The target was inorganic triphosphatase.

Target sequence: MTDGGNGDFEFERRFLLKDVPVDLLDAPALIVQSYFLAQDGFAIRLRVQASATDATLAASTSPLHVLEEHTFDFCALTVKGPTNGGTRYEAEREIDVNVGIEMIRRGGGRIVKTRYSAWLGADGWVIDVFGGANHPLVIAECERSGPVVDLQIPSFCLTEITDDRRFSNDYLSHTPYSGWAASFAAELAVSGPRFRQDFGHNARLPGE

Starting minibinder sequence: MDEFYKELLETFKELKEEFSDQPEEFVKAVGKKIVSKFEELKEEYDDDSADELIEALREIFGLDD

Backbone model:
Amino acid sequence: MTDGGNGDFEFERRFLLKDVPVDLLDAPALIVQSYFLAQDGFAIRLRVQASATDATLAASTSPLHVLEEHTFDFCALTVKGPTNGGTRYEAEREIDVNVGIEMIRRGGGRIVKTRYSAWLGADGWVIDVFGGANHPLVIAECERSGPVVDLQIPSFCLTEITDDRRFSNDYLSHTPYSGWAASFAAELAVSGPRFRQDFGHNARLPGE
Amino acid sequence: MDEFYKELLETFKELKEEFSDQPEEFVKAVGKKIVSKFEELKEEYDDDSADELIEALREIFGLDD
Repeated sequence: MTDGGNGDFEFERRFLLKDVPVDLLDAPALIVQSYFLAQDGFAIRLRVQASATDATLAASTSPLHVLEEHTFDFCALTVKGPTNGGTRYEAEREIDVNVGIEMIRRGGGRIVKTRYSAWLGADGWVIDVFGGANHPLVIAECERSGPVVDLQIPSFCLTEITDDRRFSNDYLSHTPYSGWAASFAAELAVSGPRFRQDFGHNARLPGE
Repeated sequence: MDEFYKELLETFKELKEEFSDQPEEFVKAVGKKIVSKFEELKEEYDDDSADELIEALREIFGLDD
């Protein structure tokens, strides 16, 4: 998932995974993310990243301890304005890592995750494996420069969550998955897996 | 001013330049939220050294009240 203000026509689809597809994972990066402020539709988000870092994250993992125990090599600060008429202003820039770490220490709710890349057919996928209060959430994302139509959806994708705000980083930073995972599982048991049909002809890859 | 606050101020100066084509009202709204957050942090940590940062942020975002 690319969080930036420059891709107005980028499209993504997001899926909840039942398990981590360990044989497909590449390019690990450890990420700590925080909404320094989020009020009245305005948001300032910090994201620090430790490249090439395949950290194992548990429910007990503390984002603040992760900040202390690892060396981070990238930080982005994103400012978002409120949504007006279907549009939302965003600006993002790389900032000094140490400034970003301190803002995260002083900021609001924090997310810790390891992000992986995976190639499936012609598509690049991002797989986020969450720790701490969001453990054991695993989300896969596929993004293209245009509508993500006729997607071949891997069998490890349990259900699509593209439009479910509860799985947004903003929501997860303040209302962690561990607090509502059971409620969501009950919803899924009633409704069954769902995949959006307005993206052309989806195909499920063979297997389970 | 504290070195951390100097770096933070420079960060917001550079970020504000990316808003340069936005309405003045929007830029001020963003600035008000940023200032308000640092006022909260100043009070929470009893950090009077943040006063210079807060005043400089008001100047940058055109918040002269």

Every structure and every effect on binding described here was computed, and none was measured in an experiment.

The first variant carried the binder mutations F12→I, K33→S and K37→Y, and it ranked far lower than the starting design. K33 had formed a salt bridge with target D40, K37 had hydrogen-bonded to the backbone of target F36, and F12 had only grazed target I44 and M103. The variant could not be placed reliably on the target, so the loss could not be traced to any one contact.

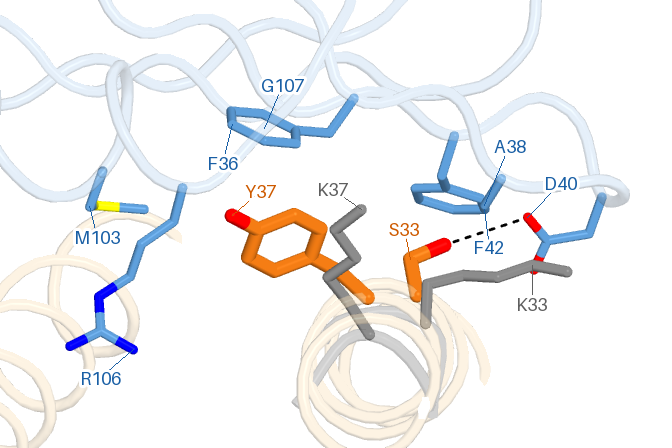
Binder K33→S and K37→Y near target F36, D40 and F42, with old side chains in gray, new ones in orange and target residues in blue. Each close-up shows one of several predicted models, with close polar atoms joined by dashes; the text counts only contacts that most of the models share.

With F4→H and Q22→I, predicted affinity fell. In the binder's first helix, F4 had rested against target V99 and E102, whereas the smaller, more polar histidine reached only V99. In the loop, isoleucine lay against target Y89 as glutamine had. Reduced packing at position 4 was a plausible cause, although neither mutation was tested alone.

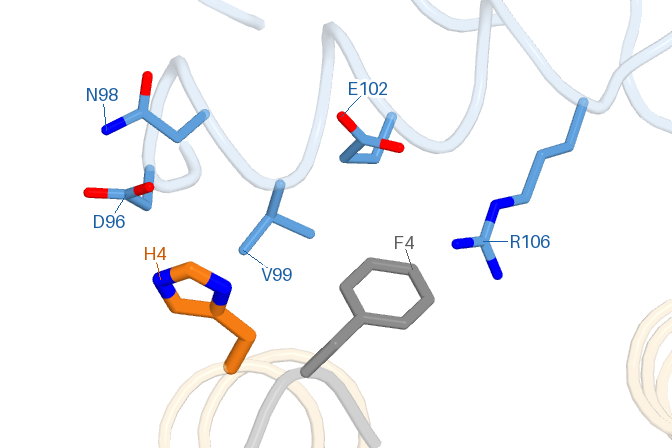
Binder F4→H beside target V99, E102 and R106.

Pairing K37→Y with L41→I in the second helix gave weaker predicted binding than the starting design. Tyrosine still touched target F36 but lacked the lysine's backbone hydrogen bond and its contact with target L37. Isoleucine gave up the leucine's packing against target F36 and R106, and binder F38 also came away from F36. Thinner coverage of that aromatic ring may have been the cost.

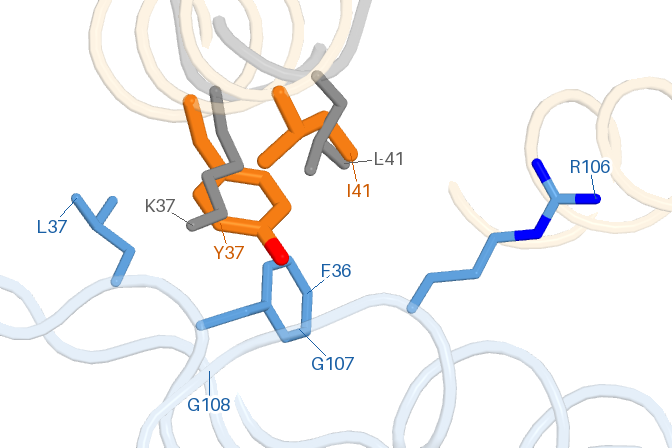
Binder K37→Y and L41→I with target F36, L37 and R106.

A variant combining F4→L, K33→L and L41→P was predicted to bind far worse. The original residues had covered target V99 and E102, the area around D40, and F36 and R106, respectively, but no dependable model of the new complex emerged. Proline lacks the backbone amide hydrogen that a helix needs, so damage to the second helix was a reasonable suspicion.

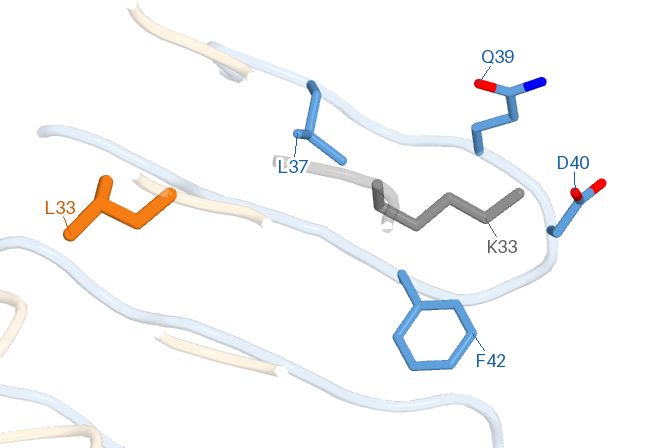
Binder K33→L near target L37, Q39, D40 and F42, with the variant laid onto the earlier design's pose.

A29→F with K37→I left predicted affinity about the same, and the starting design was retained. Alanine had touched target F42, yet the much larger phenylalanine found no lasting partner. Isoleucine lost the hydrogen bond to the backbone of target F36 but kept packing there and reached target I44. Nonpolar contacts came and went elsewhere too, so gains and losses may have cancelled.

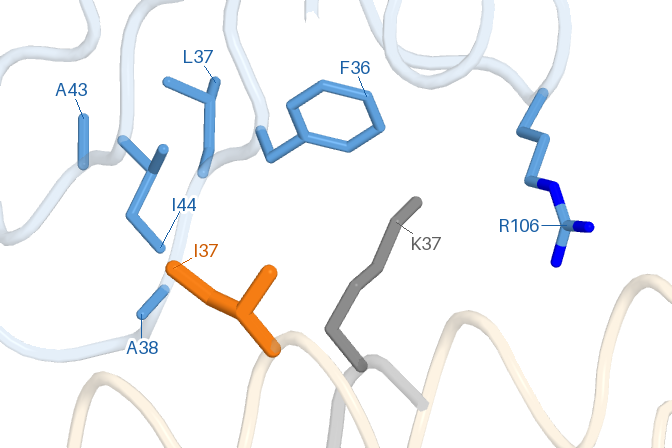
Binder K37→I among target F36, L37 and I44.

Predicted affinity fell steeply with E7→Q and L15→P. E7 had lain against target V99, while L15 had covered a hydrophobic patch on the target's strands, made of L77, V79 and A91. The variant's position on the target was too uncertain to read contacts from. Proline probably disturbed the first helix as well as removing the leucine's packing, though its effect was not isolated.

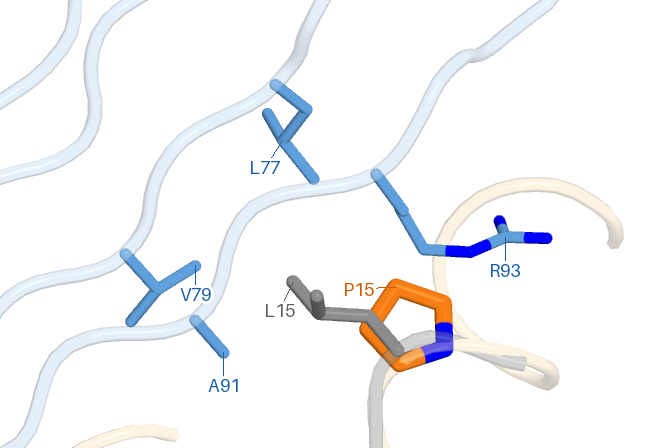
Binder L15→P facing target L77, V79 and A91.

K33→L on its own ranked higher and became the best design so far. Leucine kept the lysine's contacts with target L37 and F42 and picked up Q39, while the salt bridge to target D40 disappeared. The gain came even though binder E7 now sat near the like-charged target D96. This site apparently valued a nonpolar side chain beside L37 and F42 above a charge pair, which often contributes little when exposed to water.

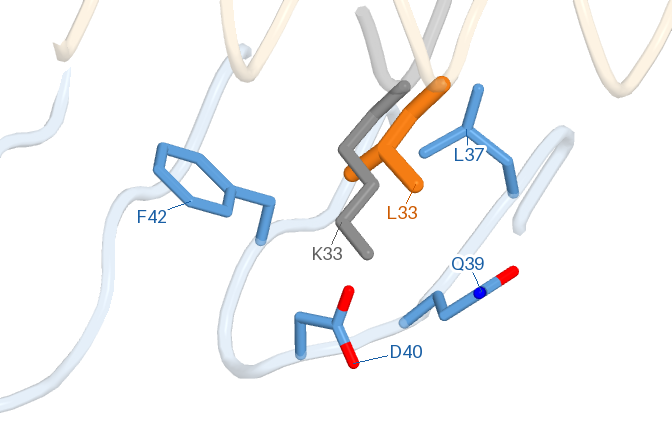
Binder K33→L with target L37, Q39, D40 and F42.

Adding Q22→Y, F26→W and F38→M strengthened predicted binding, and all three were carried forward. In the loop, tyrosine stayed against target Y89 and also reached target E90, hydrogen-bonding to its backbone. Tryptophan retained the phenylalanine's contacts with target F42, G81 and Y89 and extended to V79. Methionine only brushed target F36, where phenylalanine had packed. The larger aromatic surfaces seemed the likelier source of the gain, but no mutation could be credited individually.

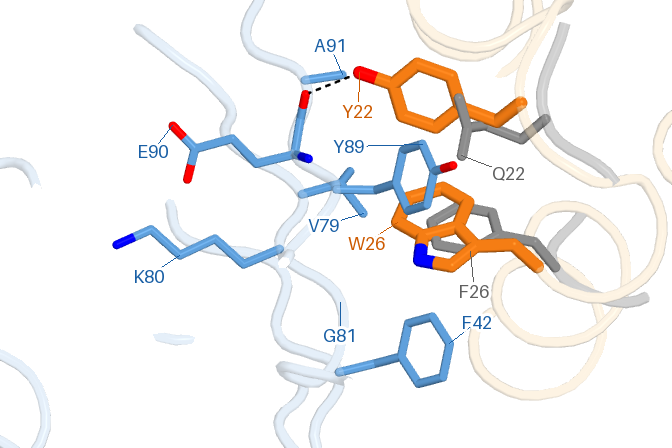
Binder F26→W and Q22→Y around target F42, V79, G81, Y89 and E90.

T11→V made no appreciable difference to predicted binding and was not kept. Valine has nearly the same shape as threonine, and both sat against target I95. The threonine hydroxyl therefore seemed to be neither an asset nor a burden at this point on the first helix.

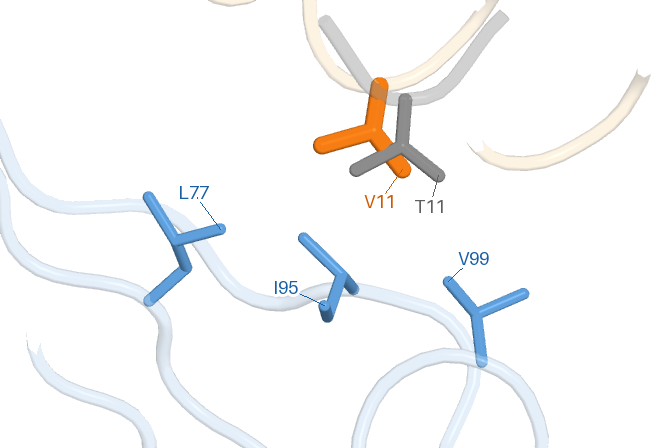
Binder T11→V next to target L77, I95 and V99.

The variant with F4→L, W26→F and I34→L ranked far lower than the best design so far. F4 had by now spanned target V99, E102 and R106, but leucine touched only E102. Phenylalanine at position 26 no longer reached target V79, while position 34 still met target I44. Binder Y22 also lost its hold on target E90, and binder T11 left target I95. Shrinking side chains on both helices probably loosened the fit.

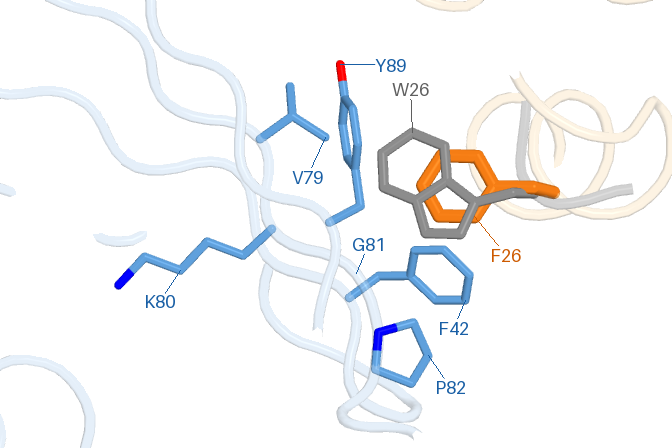
Binder W26→F beside target F42, V79, G81 and Y89.

The single mutation L15→H made predicted binding much weaker. Leucine had packed against target L77 and V79. Histidine kept those contacts, added target A91, E92 and R93, and hydrogen-bonded to the backbone of L77, so the contacts alone did not explain the result. One likely reason was that burying a polar ring on a hydrophobic patch cost more in lost hydration than the new interactions repaid.

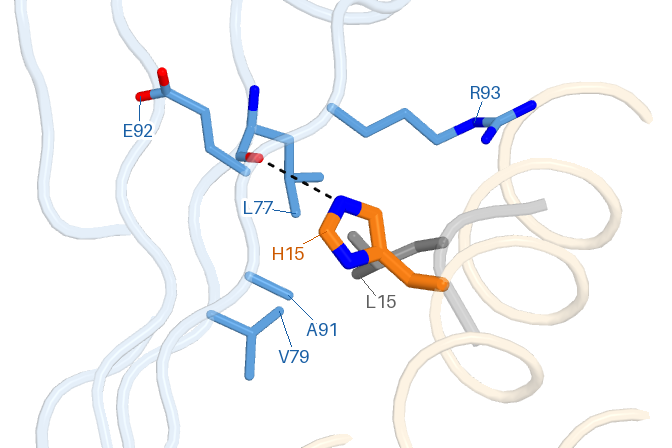
Binder L15→H with target L77, V79, A91, E92 and R93.

F4→K together with E14→Q was predicted to bind far worse, and the complex could not be modelled with confidence. The mutations removed the ring that had lain across target V99, E102 and R106 and the charge that had paired with target R93. Lysine would also have brought a positive charge near R106, which may have compounded the loss of aromatic packing.

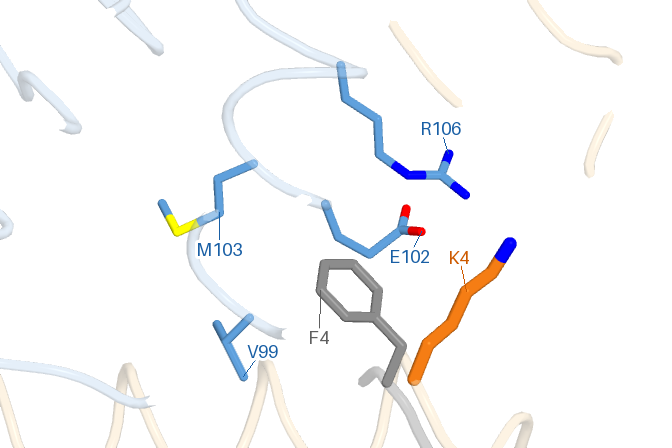
Binder F4→K near target V99, E102, M103 and R106.

Predicted affinity also fell sharply with F4→L, W26→F and M38→F. Again leucine held only target E102, and position 26 lost target V79. Phenylalanine at position 38 restored packing against target F36 without rescuing the variant. Since F4→L and W26→F had also appeared together alongside I34→L, suspicion fell on that pair, though their shares remained unknown.

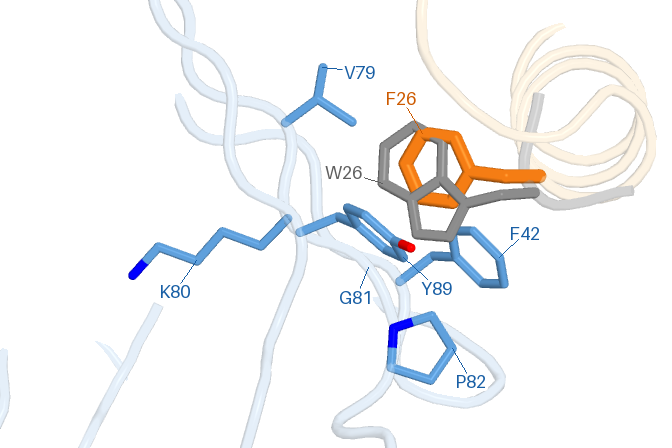
Binder W26→F among target F42, V79, G81 and Y89.

Combining E14→I, W26→L and L33→M produced a variant that ranked far lower. Isoleucine still touched target R93 but could not form the salt bridge. Leucine merely skimmed target F42 and P82, where tryptophan had covered F42, V79, G81 and Y89. Methionine preserved the contacts of L33 and added target D40. The clearest structural loss was at position 26, making it the leading candidate for the drop.

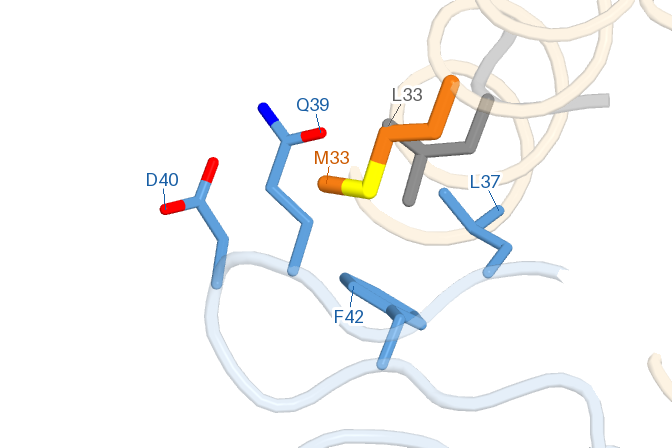
Binder L33→M beside target L37, Q39, D40 and F42.

With Y5→F, Y22→E and W26→F, predicted binding was much weaker. Position 5 lost its faint contact with target R106. Glutamate stayed against target Y89 but had neither the packing nor the backbone hydrogen bond at target E90, whose negative charge it shared. Phenylalanine at position 26 held target F42 and Y89 but not V79 or G81. Once more a smaller residue there accompanied a large loss, although never as the only mutation.

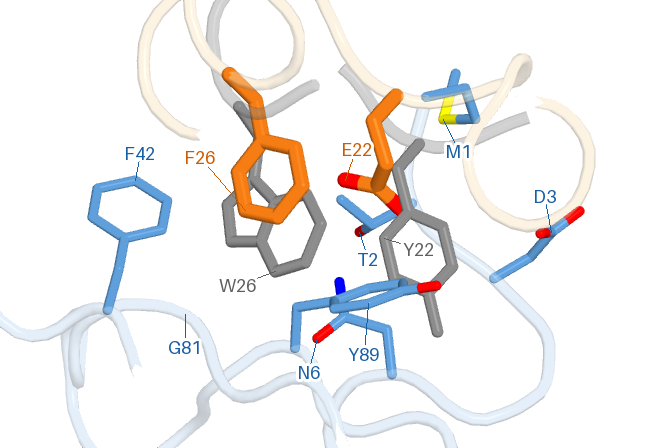
Binder W26→F and Y22→E near target F42, G81 and Y89.

Tested alone, E14→Q ranked about level with the best design so far and was not adopted. Glutamine continued to lie against target R93 without the salt bridge. That charge pair thus appeared dispensable, perhaps because binder E18 also paired with R93. The result pointed to F4→K as the main cause of the earlier fall, when the two mutations had been made together.

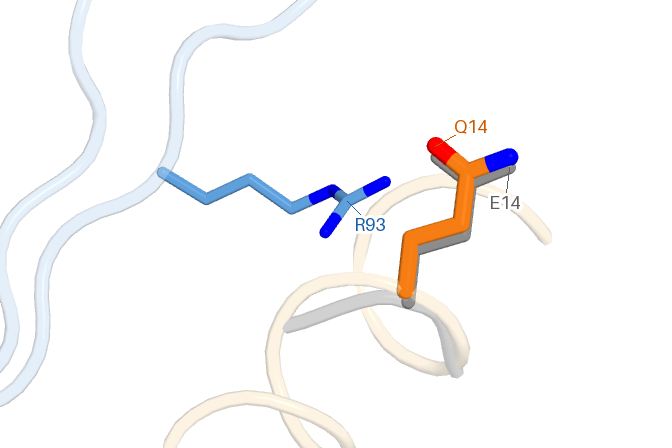
Binder E14→Q next to target R93.

Predicted affinity rose with F4→Y and Y22→Q, and both mutations were kept. Tyrosine at position 4 maintained the contacts with target V99, E102 and R106 and added M103. Returning position 22 to glutamine preserved packing against target Y89 but gave up E90, while binder E18 regained a backbone hydrogen bond with Y89. A ring with a polar tip plausibly suited the mixed nonpolar and charged face of the target helix, though the two mutations were not separated.

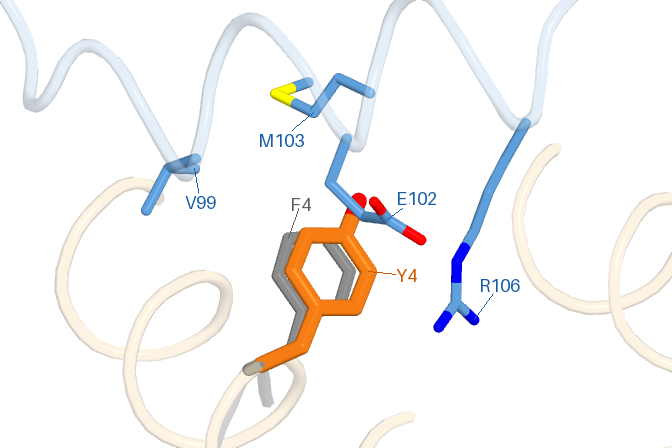
Binder F4→Y with target V99, E102, M103 and R106.

A variant bearing E18→W, K37→Y and L41→D was predicted to bind far worse. E18 had supplied a salt bridge to target R93 and a backbone hydrogen bond with target Y89, whereas tryptophan made only glancing contacts there. Y37 gained a hydrogen bond to the backbone of target M103, and D41 a salt bridge to target R106. However, binder Y4 lost target V99 and M103, and binder M38 lost target F36. The new polar interactions apparently could not make up for what had gone.

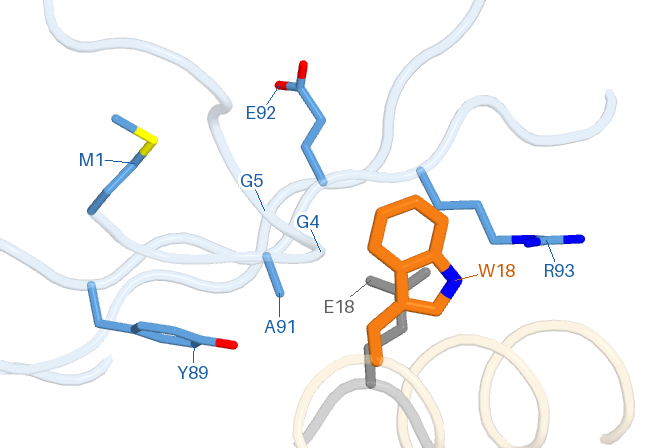
Binder E18→W near target Y89, A91, E92 and R93.

The best design overall was the variant that introduced F4→Y and Y22→Q. It differed from the starting design by F4→Y, F26→W, K33→L and F38→M, ranked far higher, and had a confidently predicted interface.

Final sequence: MDEYYKELLETFKELKEEFSDQPEEWVKAVGKLIVSKMEELKEEYDDDSADELIEALREIFGLDD

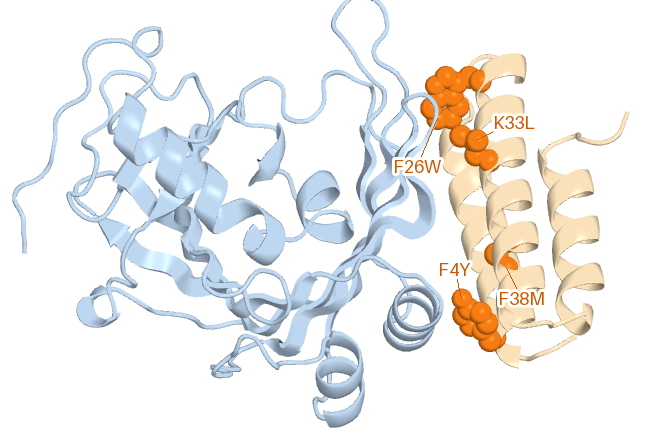
The whole final complex, with the target in pale blue, the binder in pale orange and the side chains that differ from the start as orange spheres.

For this target, the predictions favored large aromatic and nonpolar side chains presented by two intact helices. Binder position 4 did best with an aromatic ring, tyrosine in the top design, across target V99, E102, M103 and R106. Position 26 did best with tryptophan over target F42, G81 and Y89. Both preferences were inferred from combined mutations. Single mutations supported leucine over histidine at position 15, against target L77 and V79, and leucine over lysine at position 33, against target L37 and F42. Glutamate at position 18, paired with target R93, seemed worth retaining, as did the second helix's packing around target F36. Binder positions 11 and 14 tolerated conservative mutations, and either glutamine or tyrosine served at position 22.

The predictions disfavored variants with proline in a helix, smaller side chains at positions 4 and 26, or a polar ring at position 15. Every variant with tyrosine at position 37 or a replacement for binder L41 also ranked lower, always in company with other mutations. Added hydrogen bonds and salt bridges were a poor guide to predicted affinity, and preserving hydrophobic packing generally appeared to matter more.